# Designing a nanobody against a bacterial nucleoid-associated protein

The starting design is a 126-residue nanobody that lays its CDR3 loop along a strand of the target, a bacterial nucleoid-associated protein. All structures and binding effects here are computed and await experimental testing.

Target: MSILDQGKMLLKAKQMQKELKNIEVEAQSGDGSITVVVNGEMHLKELTLDESFLKPENKRQLEKNIQQTISEAMSRAQAITAEKTREIMKGMNLNIPGL

Starting nanobody: QVQLVESGGGLVQAGGSLRLSCAASGRTFSDYIMGWFRQAQGKEREFVATITPGDGTTYYTNSVKGRFTISRDDATNTVYLQMNSLKPEDTAIYYCAARLGIRVRKKGKGRGVDYWGQGTQVTVSS

This is the structural model for those sequences.
Amino acid sequence: MSILDQGKMLLKAKQMQKELKNIEVEAQSGDGSITVVVNGEMHLKELTLDESFLKPENKRQLEKNIQQTISEAMSRAQAITAEKTREIMKGMNLNIPGL
Amino acid sequence: QVQLVESGGGLVQAGGSLRLSCAASGRTFSDYIMGWFRQAQGKEREFVATITPGDGTTYYTNSVKGRFTISRDDATNTVYLQMNSLKPEDTAIYYCAARLGIRVRKKGKGRGVDYWGQGTQVTVSS
Repeated sequence: MSILDQGKMLLKAKQMQKELKNIEVEAQSGDGSITVVVNGEMHLKELTLDESFLKPENKRQLEKNIQQTISEAMSRAQAITAEKTREIMKGMNLNIPGL
Repeated sequence: QVQLVESGGGLVQAGGSLRLSCAASGRTFSDYIMGWFRQAQGKEREFVATITPGDGTTYYTNSVKGRFTISRDDATNTVYLQMNSLKPEDTAIYYCAARLGIRVRKKGKGRGVDYWGQGTQVTVSS
């Protein structure tokens, strides 16, 4: 691998990180009480609760919905990230195990 | 073009029943959370009921639990709201809505309900 090829690979890796950061997965609970946004770097960017659900009798349901919605968002973000990483690596003629 | 068209609204006496239908066209909604929202005069639109794709799990706002039943028929691309034991406070315009529960977007894109119907009036007289 030439020095020029190493420079192209570094530039592509930086571009991939930027692209992953800009991919967002938005997930909402079935009742609409919870909205979650996770990006391609697995950062939780937003957690929004609907005000009409902010009552003591909803505590347990909200906790369950939050956990489930975050878990679903993370799982989907992980899948999309893996797919995008494979596409970028294919364009660079690289095959990285585990991706 | 995608359309959600509600029907079945009208005037009914308190204690009566109505069944709303939402006919969807222009795409398949079998992967969408389908739902009903309502807006009373001078109030914000509020959640009434949703039904998830696949397993058909239902959710209801507290004021309609035990009285309203949401259902879906993916073969006909139709969603229903059976409304029993109607009360004057159920008077509203009822809207059909569709949204994906999980969607991928670019940062800065909008969010919320993906498709709304035009609404159907339900009036419950005392």

Numbering is sequential along each chain, without an antibody scheme. CDR3 forms backbone hydrogen bonds with target Asn22, Glu24, Glu26 and Gln28, while its arginines pair with target Glu24, Glu26 and Glu46. CDR2 meets the target loop at Gly30 and Asp31. Every replacement is in the binder, and each mutant is built from and compared with the best so far, the working design.

## G101V+I102V+R111H

Q: What do two valines and a histidine do in CDR3?

A: Predicted affinity falls, and no reliable pose emerges. Gly101 originally bonds to target Gln28, Ile102 rests against target Ala27, Glu72 and Arg76, and Arg111 pairs with target Glu26 and Glu46. Shorter, mostly neutral histidine may miss those acids.

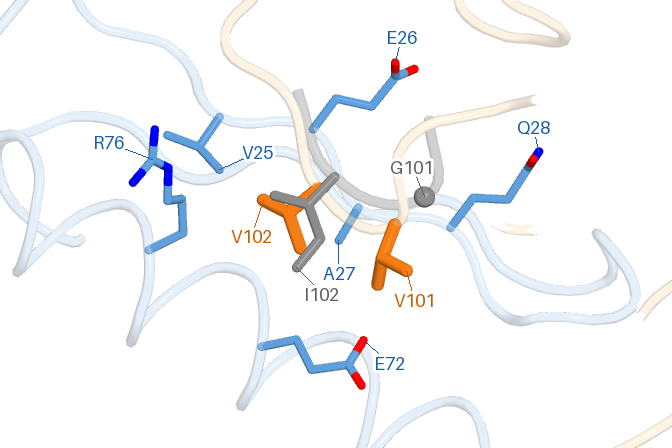
I102V and G101V near target Gln28, Glu72 and Arg76, with old side chains gray, new ones orange and target residues blue. The close-ups each come from a single predicted structure, whose polar contacts are dashed; some don't hold up in repeat predictions, and the text doesn't count them.

## R99H+R103K

Q: How do histidine and lysine compare with these CDR3 arginines?

A: Predicted affinity holds about level, so the working design stays. His99 keeps the hydrogen bond to target Gln28 but loses those to the Ser29 and Gly30 backbone. Lys103, still positive, preserves the salt bridge to target Glu26.

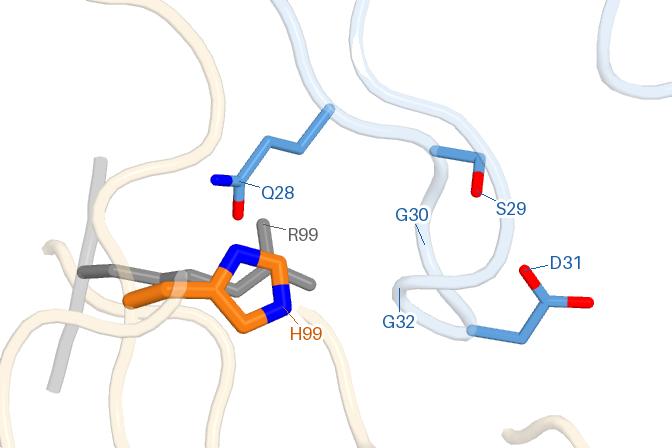
R99H beside target Gln28, Ser29 and Gly30.

## Y59N+R105K

Q: What follows from shrinking a CDR2 tyrosine and exchanging arginine for lysine?

A: Predicted affinity falls, leaving the pose uncertain. Asparagine offers less surface than Tyr59, which covers target Gly30 and Asp31. Lysine keeps Arg105's charge but lacks the forked tip that may help it bridge target Glu24 and Glu26.

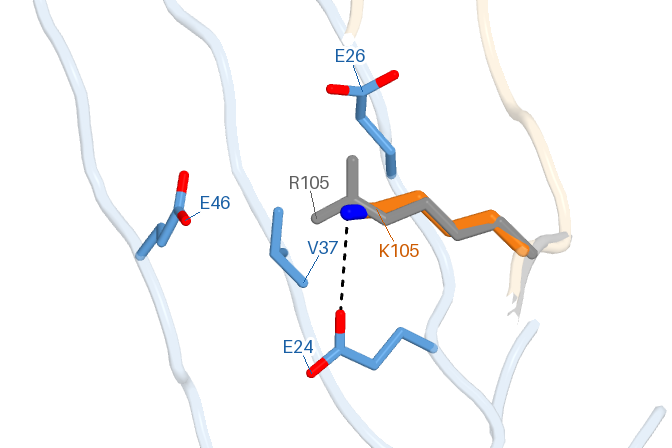
R105K beside target Glu24 and Glu26.

## G101V+R105I

Q: How do two branched hydrophobic residues fare in CDR3?

A: They bring a fall in predicted affinity, with no dependable pose. Isoleucine cannot form Arg105's salt bridges, and valine restricts the backbone where Gly101 meets target Gln28; either could matter.

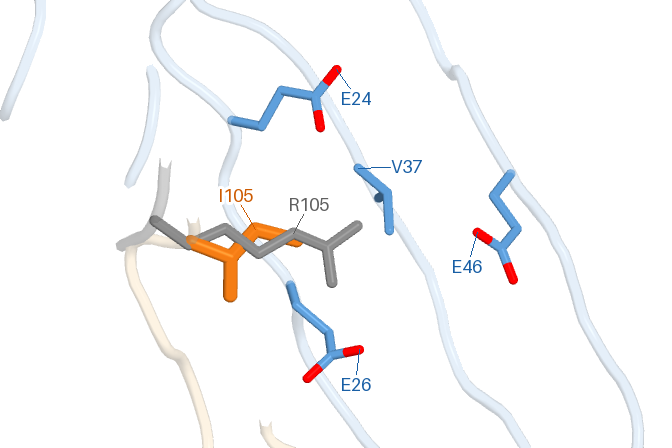
R105I beside target Glu24 and Glu26.

## G101K+R103Q

Q: What happens when a positive charge moves from position 103 to 101?

A: Predicted affinity rises sharply, and this becomes the working design. Lys101 keeps the backbone bond to target Gln28, adds another hydrogen bond there and forms a salt bridge with helix residue Glu72. Gln103 gives up the salt bridge to target Glu26 but retains the backbone bond. Reaching a second part of the target plausibly helps, though neither replacement is tested alone.

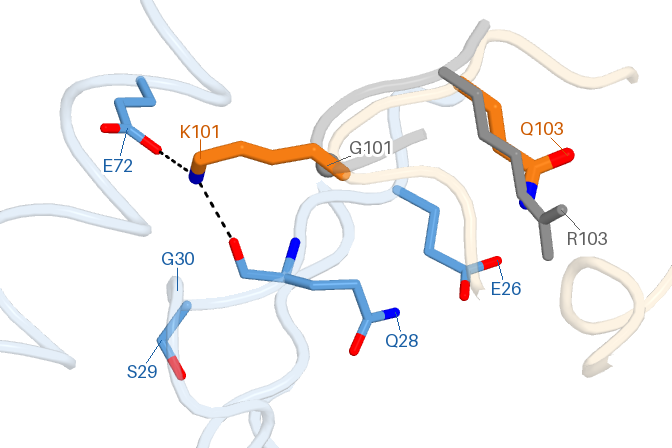
G101K and R103Q with target Glu26, Gln28 and Glu72.

## I33F+Q103R

Q: What comes of enlarging CDR1 residue 33 and restoring Arg103?

A: Predicted affinity falls steeply, and the pose is unresolved. Phenylalanine may crowd the spot where Ile33 touches target Gly30. Arg103 pairs with target Glu26 in the starting design, but its effect alongside Lys101 is unclear.

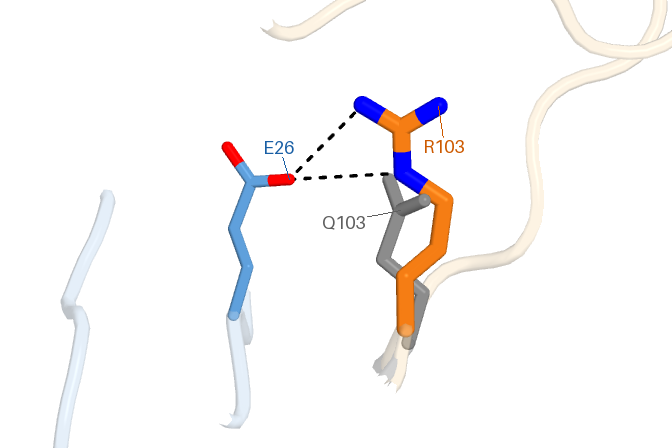
Q103R beside target Glu26.

## R105Y+K107R+R111N

Q: What if CDR3 trades two arginines for neutral residues and gains one at 107?

A: A large fall in predicted affinity follows. Tyr105 lies against target Glu24 and Glu26 without their salt bridges, and Asn111 loses the link to target Glu46. Arg107 adds a hydrogen bond to target Asn22, apparently too little compensation.

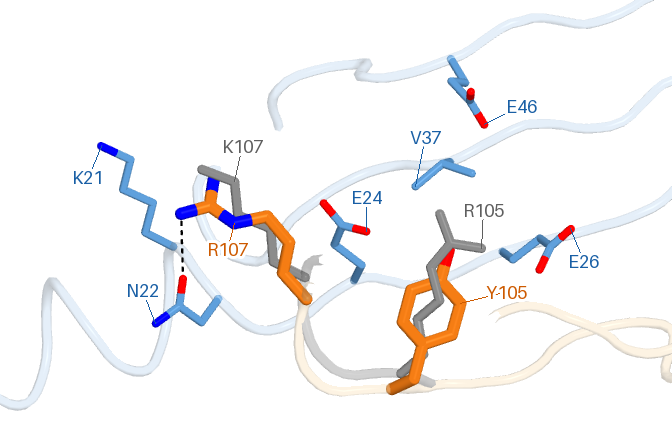
R105Y and K107R with target Asn22, Glu24 and Glu26.

## T50I+G108A

Q: How do hydrophobic replacements in CDR2 and CDR3 perform?

A: Predicted affinity falls far, with no trustworthy placement. Isoleucine lacks the hydroxyl that lets Thr50 bond to the backbone of target Gly30. Gly108 only grazes target Glu24, but alanine could stiffen the loop.

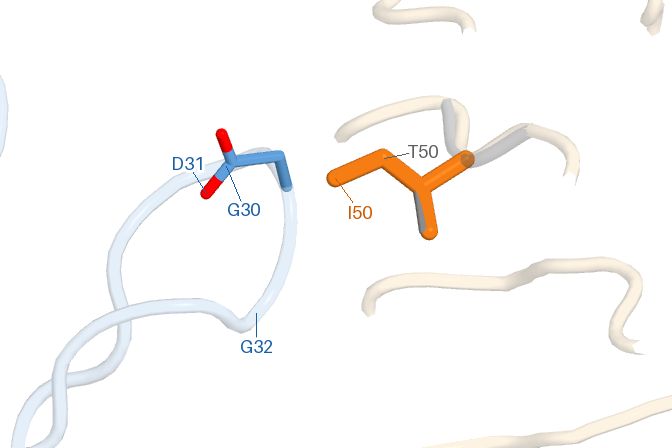
T50I, overlaid on the earlier pose, near target Gly30 and Asp31.

## R99K+Q103K+R105Y

Q: What do two lysines and a tyrosine bring to CDR3?

A: Predicted affinity falls heavily, and no clear pose forms. Arg99's hydrogen bond to target Gln28 is put at risk, and tyrosine removes Arg105's charge. Lysine at 103, tolerated earlier, does not rescue the combination.

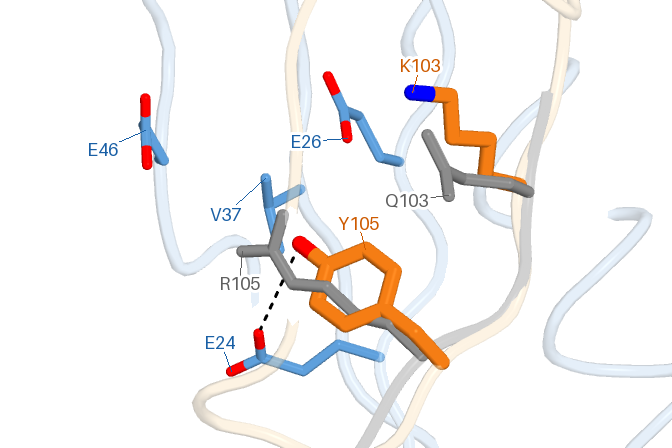
R105Y and Q103K near target Glu24 and Glu26.

## T52M+K101Y

Q: What is the effect of methionine in CDR2 with tyrosine at 101?

A: Predicted affinity falls. Met52 touches target Gly30 as threonine does. Tyr101 keeps the backbone bond to target Gln28 and leans against it, but loses the Glu72 salt bridge, suggesting that charge matters here.

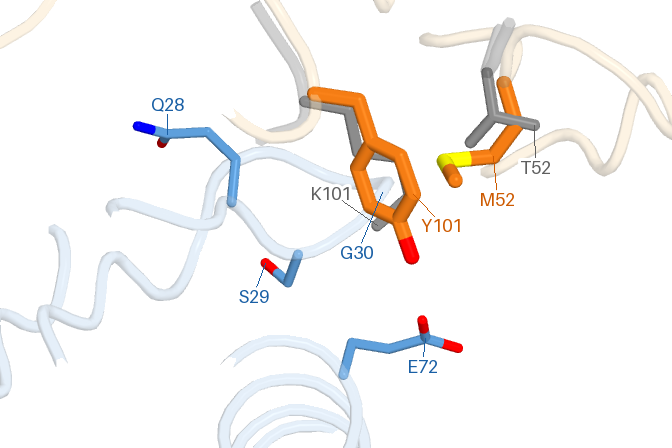
K101Y and T52M with target Gln28, Gly30 and Glu72.

## R105Q+K107R+R111G

Q: How do glutamine, arginine and glycine work at these basic CDR3 positions?

A: The mutant's predicted affinity falls a long way. Gln105 keeps only its backbone bond to target Glu24, and Gly111 cannot reach target Glu46. Arg107 pairs with Glu24 but lets go of target Asn22, so the acidic strand appears less well held.

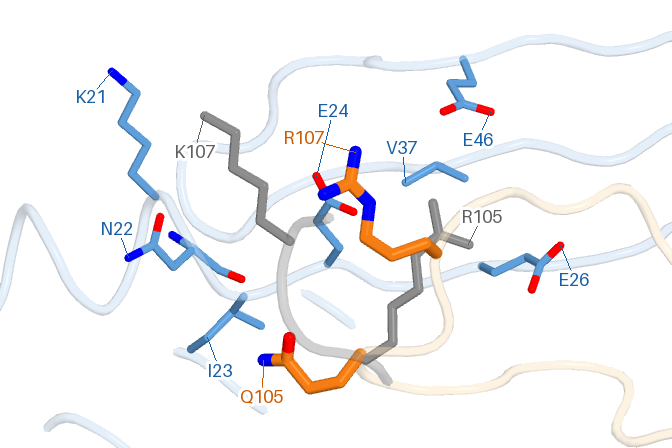
R105Q and K107R with target Asn22, Glu24 and Glu26.

## I33L+K101E+R111Y

Q: What does a charge reversal at 101 do alongside Leu33 and Tyr111?

A: Predicted affinity falls sharply, without a settled pose. Glutamate could repel target Glu72, Lys101's partner, while tyrosine cannot reproduce Arg111's salt bridge to target Glu46. Leucine's role near target Gly30 is unknown.

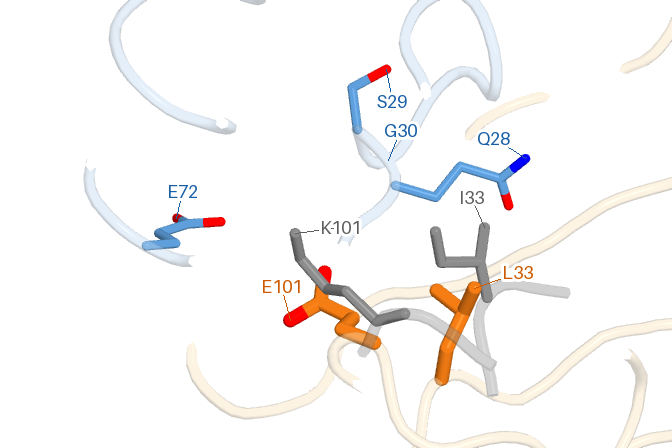
K101E and I33L near target Gly30 and Glu72.

## Y59N+L100Y

Q: What if CDR2 loses a tyrosine and CDR3 gains one?

A: The fall in predicted affinity is large, and the pose is doubtful. Asn59 again removes the ring covering target Gly30 and Asp31. Leu100 only brushes target Gln28, so contacts say little about its replacement.

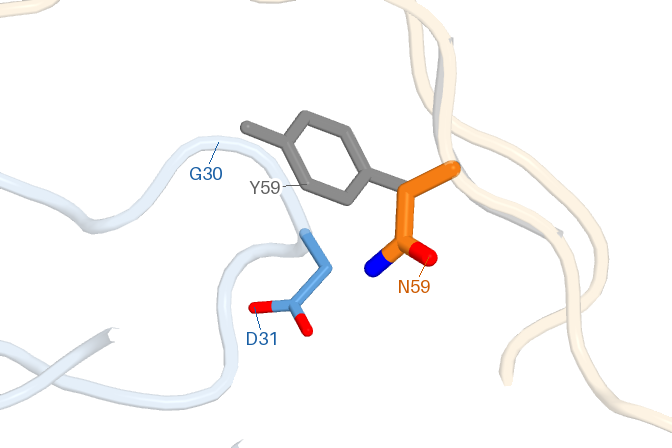
Y59N, overlaid on the earlier pose, near target Gly30 and Asp31.

## I33L+K101T+R105H

Q: How do threonine and histidine serve in CDR3, with leucine in CDR1?

A: Predicted affinity falls markedly, and placement is unreliable. Beyond reshaping the residue beside target Gly30, the mutant shortens and largely neutralizes the partners of target Glu72, Glu24 and Glu26, a likely cost.

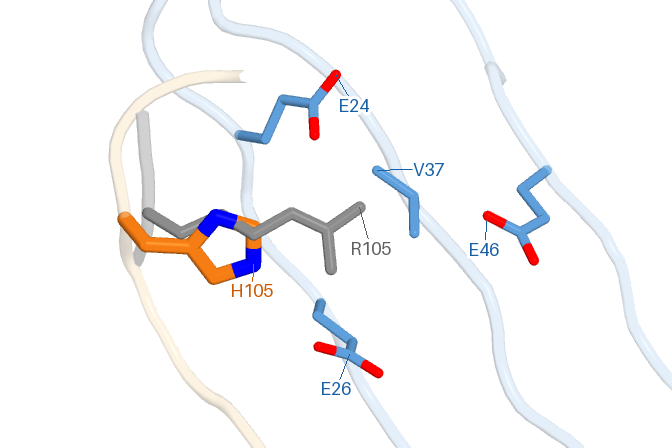
R105H beside target Glu24 and Glu26.

## Y59G+R99H

Q: What results from glycine in CDR2 and histidine in CDR3?

A: Predicted affinity falls steeply, with no convincing pose. His99 retains contact with target Gln28 in an earlier mutant, so suspicion rests more on stripping Tyr59 from target Gly30 and Asp31.

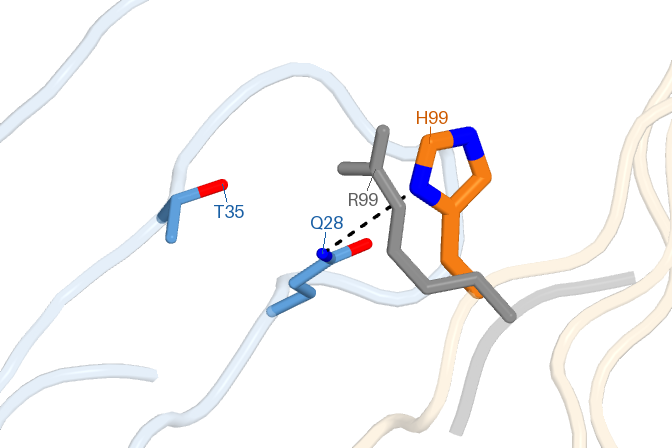
R99H near target Gln28 and Thr35.

## Y59H+R111S

Q: How do smaller polar residues behave at 59 and 111?

A: They produce a large fall in predicted affinity and an uncertain pose. Histidine offers the target loop a smaller ring than tyrosine, and serine is probably too short for Arg111's partners, target Glu46 and Thr48.

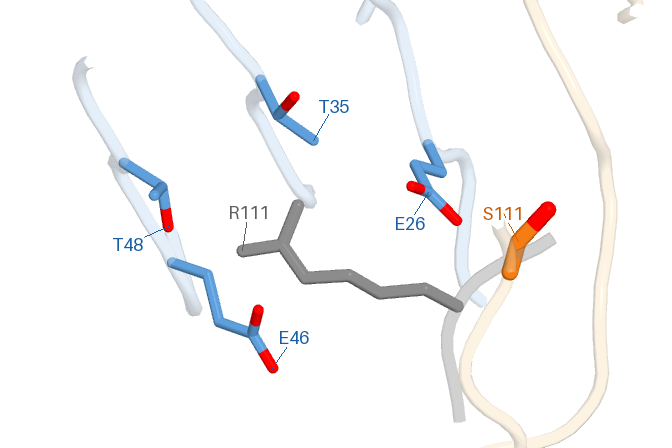
R111S near target Glu26, Glu46 and Thr48.

## Q103Y+G112M+D114V

Q: What do three more hydrophobic CDR3 residues change?

A: Predicted affinity rises, making this the working design. Tyr103 keeps the backbone bond to target Glu26, and Met112 adds side-chain packing there. Val114 has no steady contact, though dropping a negative charge may suit this acidic surface. Binder Arg99 also regains its bonds to the backbone of target Ser29 and Gly30. The three replacements share the credit.

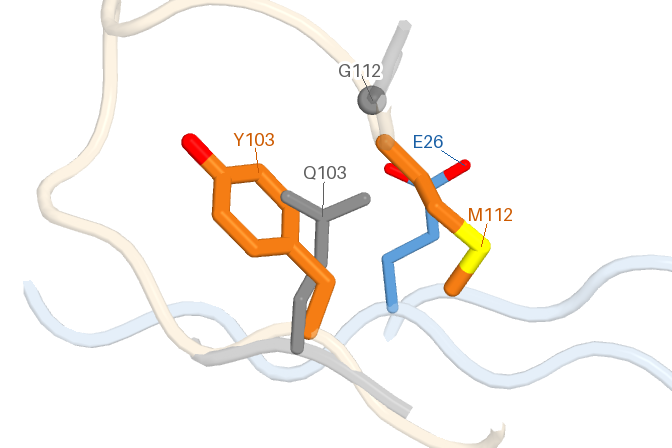
Q103Y and G112M beside target Glu26.

## I33V+V113P

Q: What about a smaller CDR1 residue and a proline in CDR3?

A: Predicted affinity rises, and the mutant is carried forward. Residue 33 only skims target Gly30 before and after, and 113 makes no steady contact, so direct contacts do not explain the gain. Binder Met112 now also touches target Gln28, perhaps because proline steadies the loop.

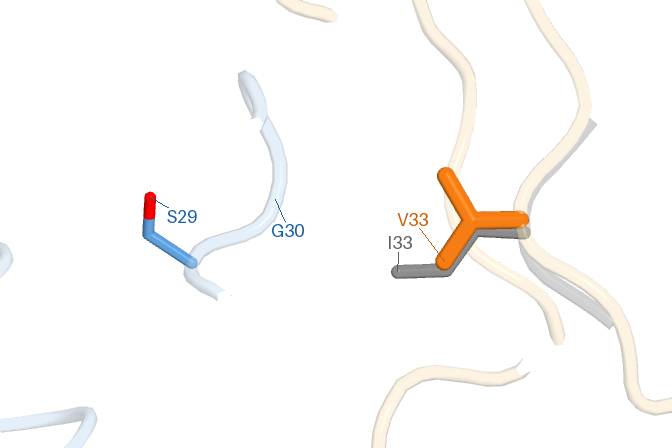
I33V near target Ser29 and Gly30.

## I102W+R105S

Q: How does CDR3 respond to tryptophan at 102 and serine at 105?

A: Predicted affinity falls. Trp102 stays against target Arg76 but trades Glu72 for Ala27. Ser105 retains the backbone bond to target Glu24 while losing the salt bridges to Glu24 and Glu26, the likelier cost.

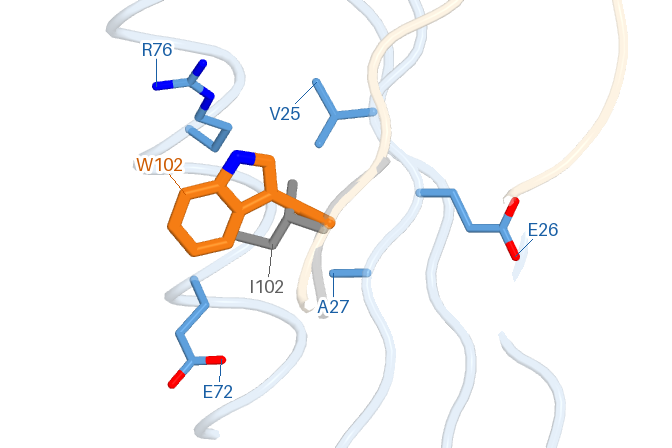
I102W near target Ala27, Glu72 and Arg76.

## The final design and what the target favors

The best design carries I33V+G101K+R103Y+G112M+V113P+D114V, with a confidently modelled interface and far higher predicted affinity than the start.

Final nanobody: QVQLVESGGGLVQAGGSLRLSCAASGRTFSDYVMGWFRQAQGKEREFVATITPGDGTTYYTNSVKGRFTISRDDATNTVYLQMNSLKPEDTAIYYCAARLKIYVRKKGKGRMPVYWGQGTQVTVSS

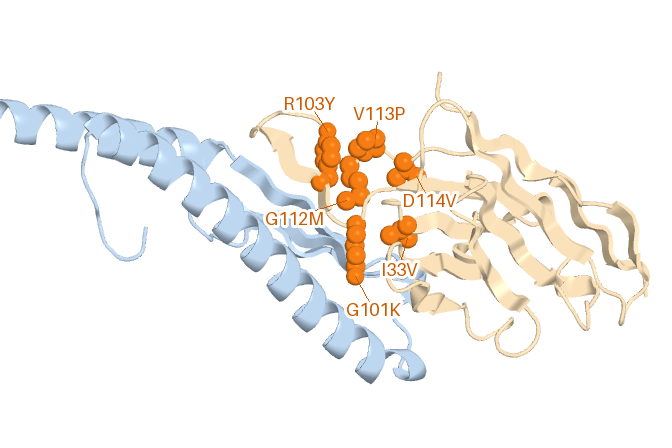
The final complex, with the target pale blue, the binder pale orange and side chains that differ from the start as orange spheres.

The predictions favor a CDR3 whose backbone pairs with the target from Asn22 to Gln28 through binder positions 107, 105, 103 and 101. Long, positive side chains suit the surrounding acids: Lys101 for target Glu72, Arg105 for Glu24 and Glu26, and Arg111 for Glu26 and Glu46. Position 103 can be neutral. Hydrophobic Ile102 and Val104 rest on the target helix around Arg76 and Ile80, while Met112 covers the strand. At the target's Gly30–Asp31 loop, the favored binder residues are hydrogen-bonding Thr50 and Arg99 and aromatic Phe47 and Tyr59.

The predictions argue against shrinking Tyr59, replacing Arg105 or Arg111, or removing the positive charge at 101. Every such mutant loses predicted affinity, although each carries other replacements, so the individual effects remain inferences.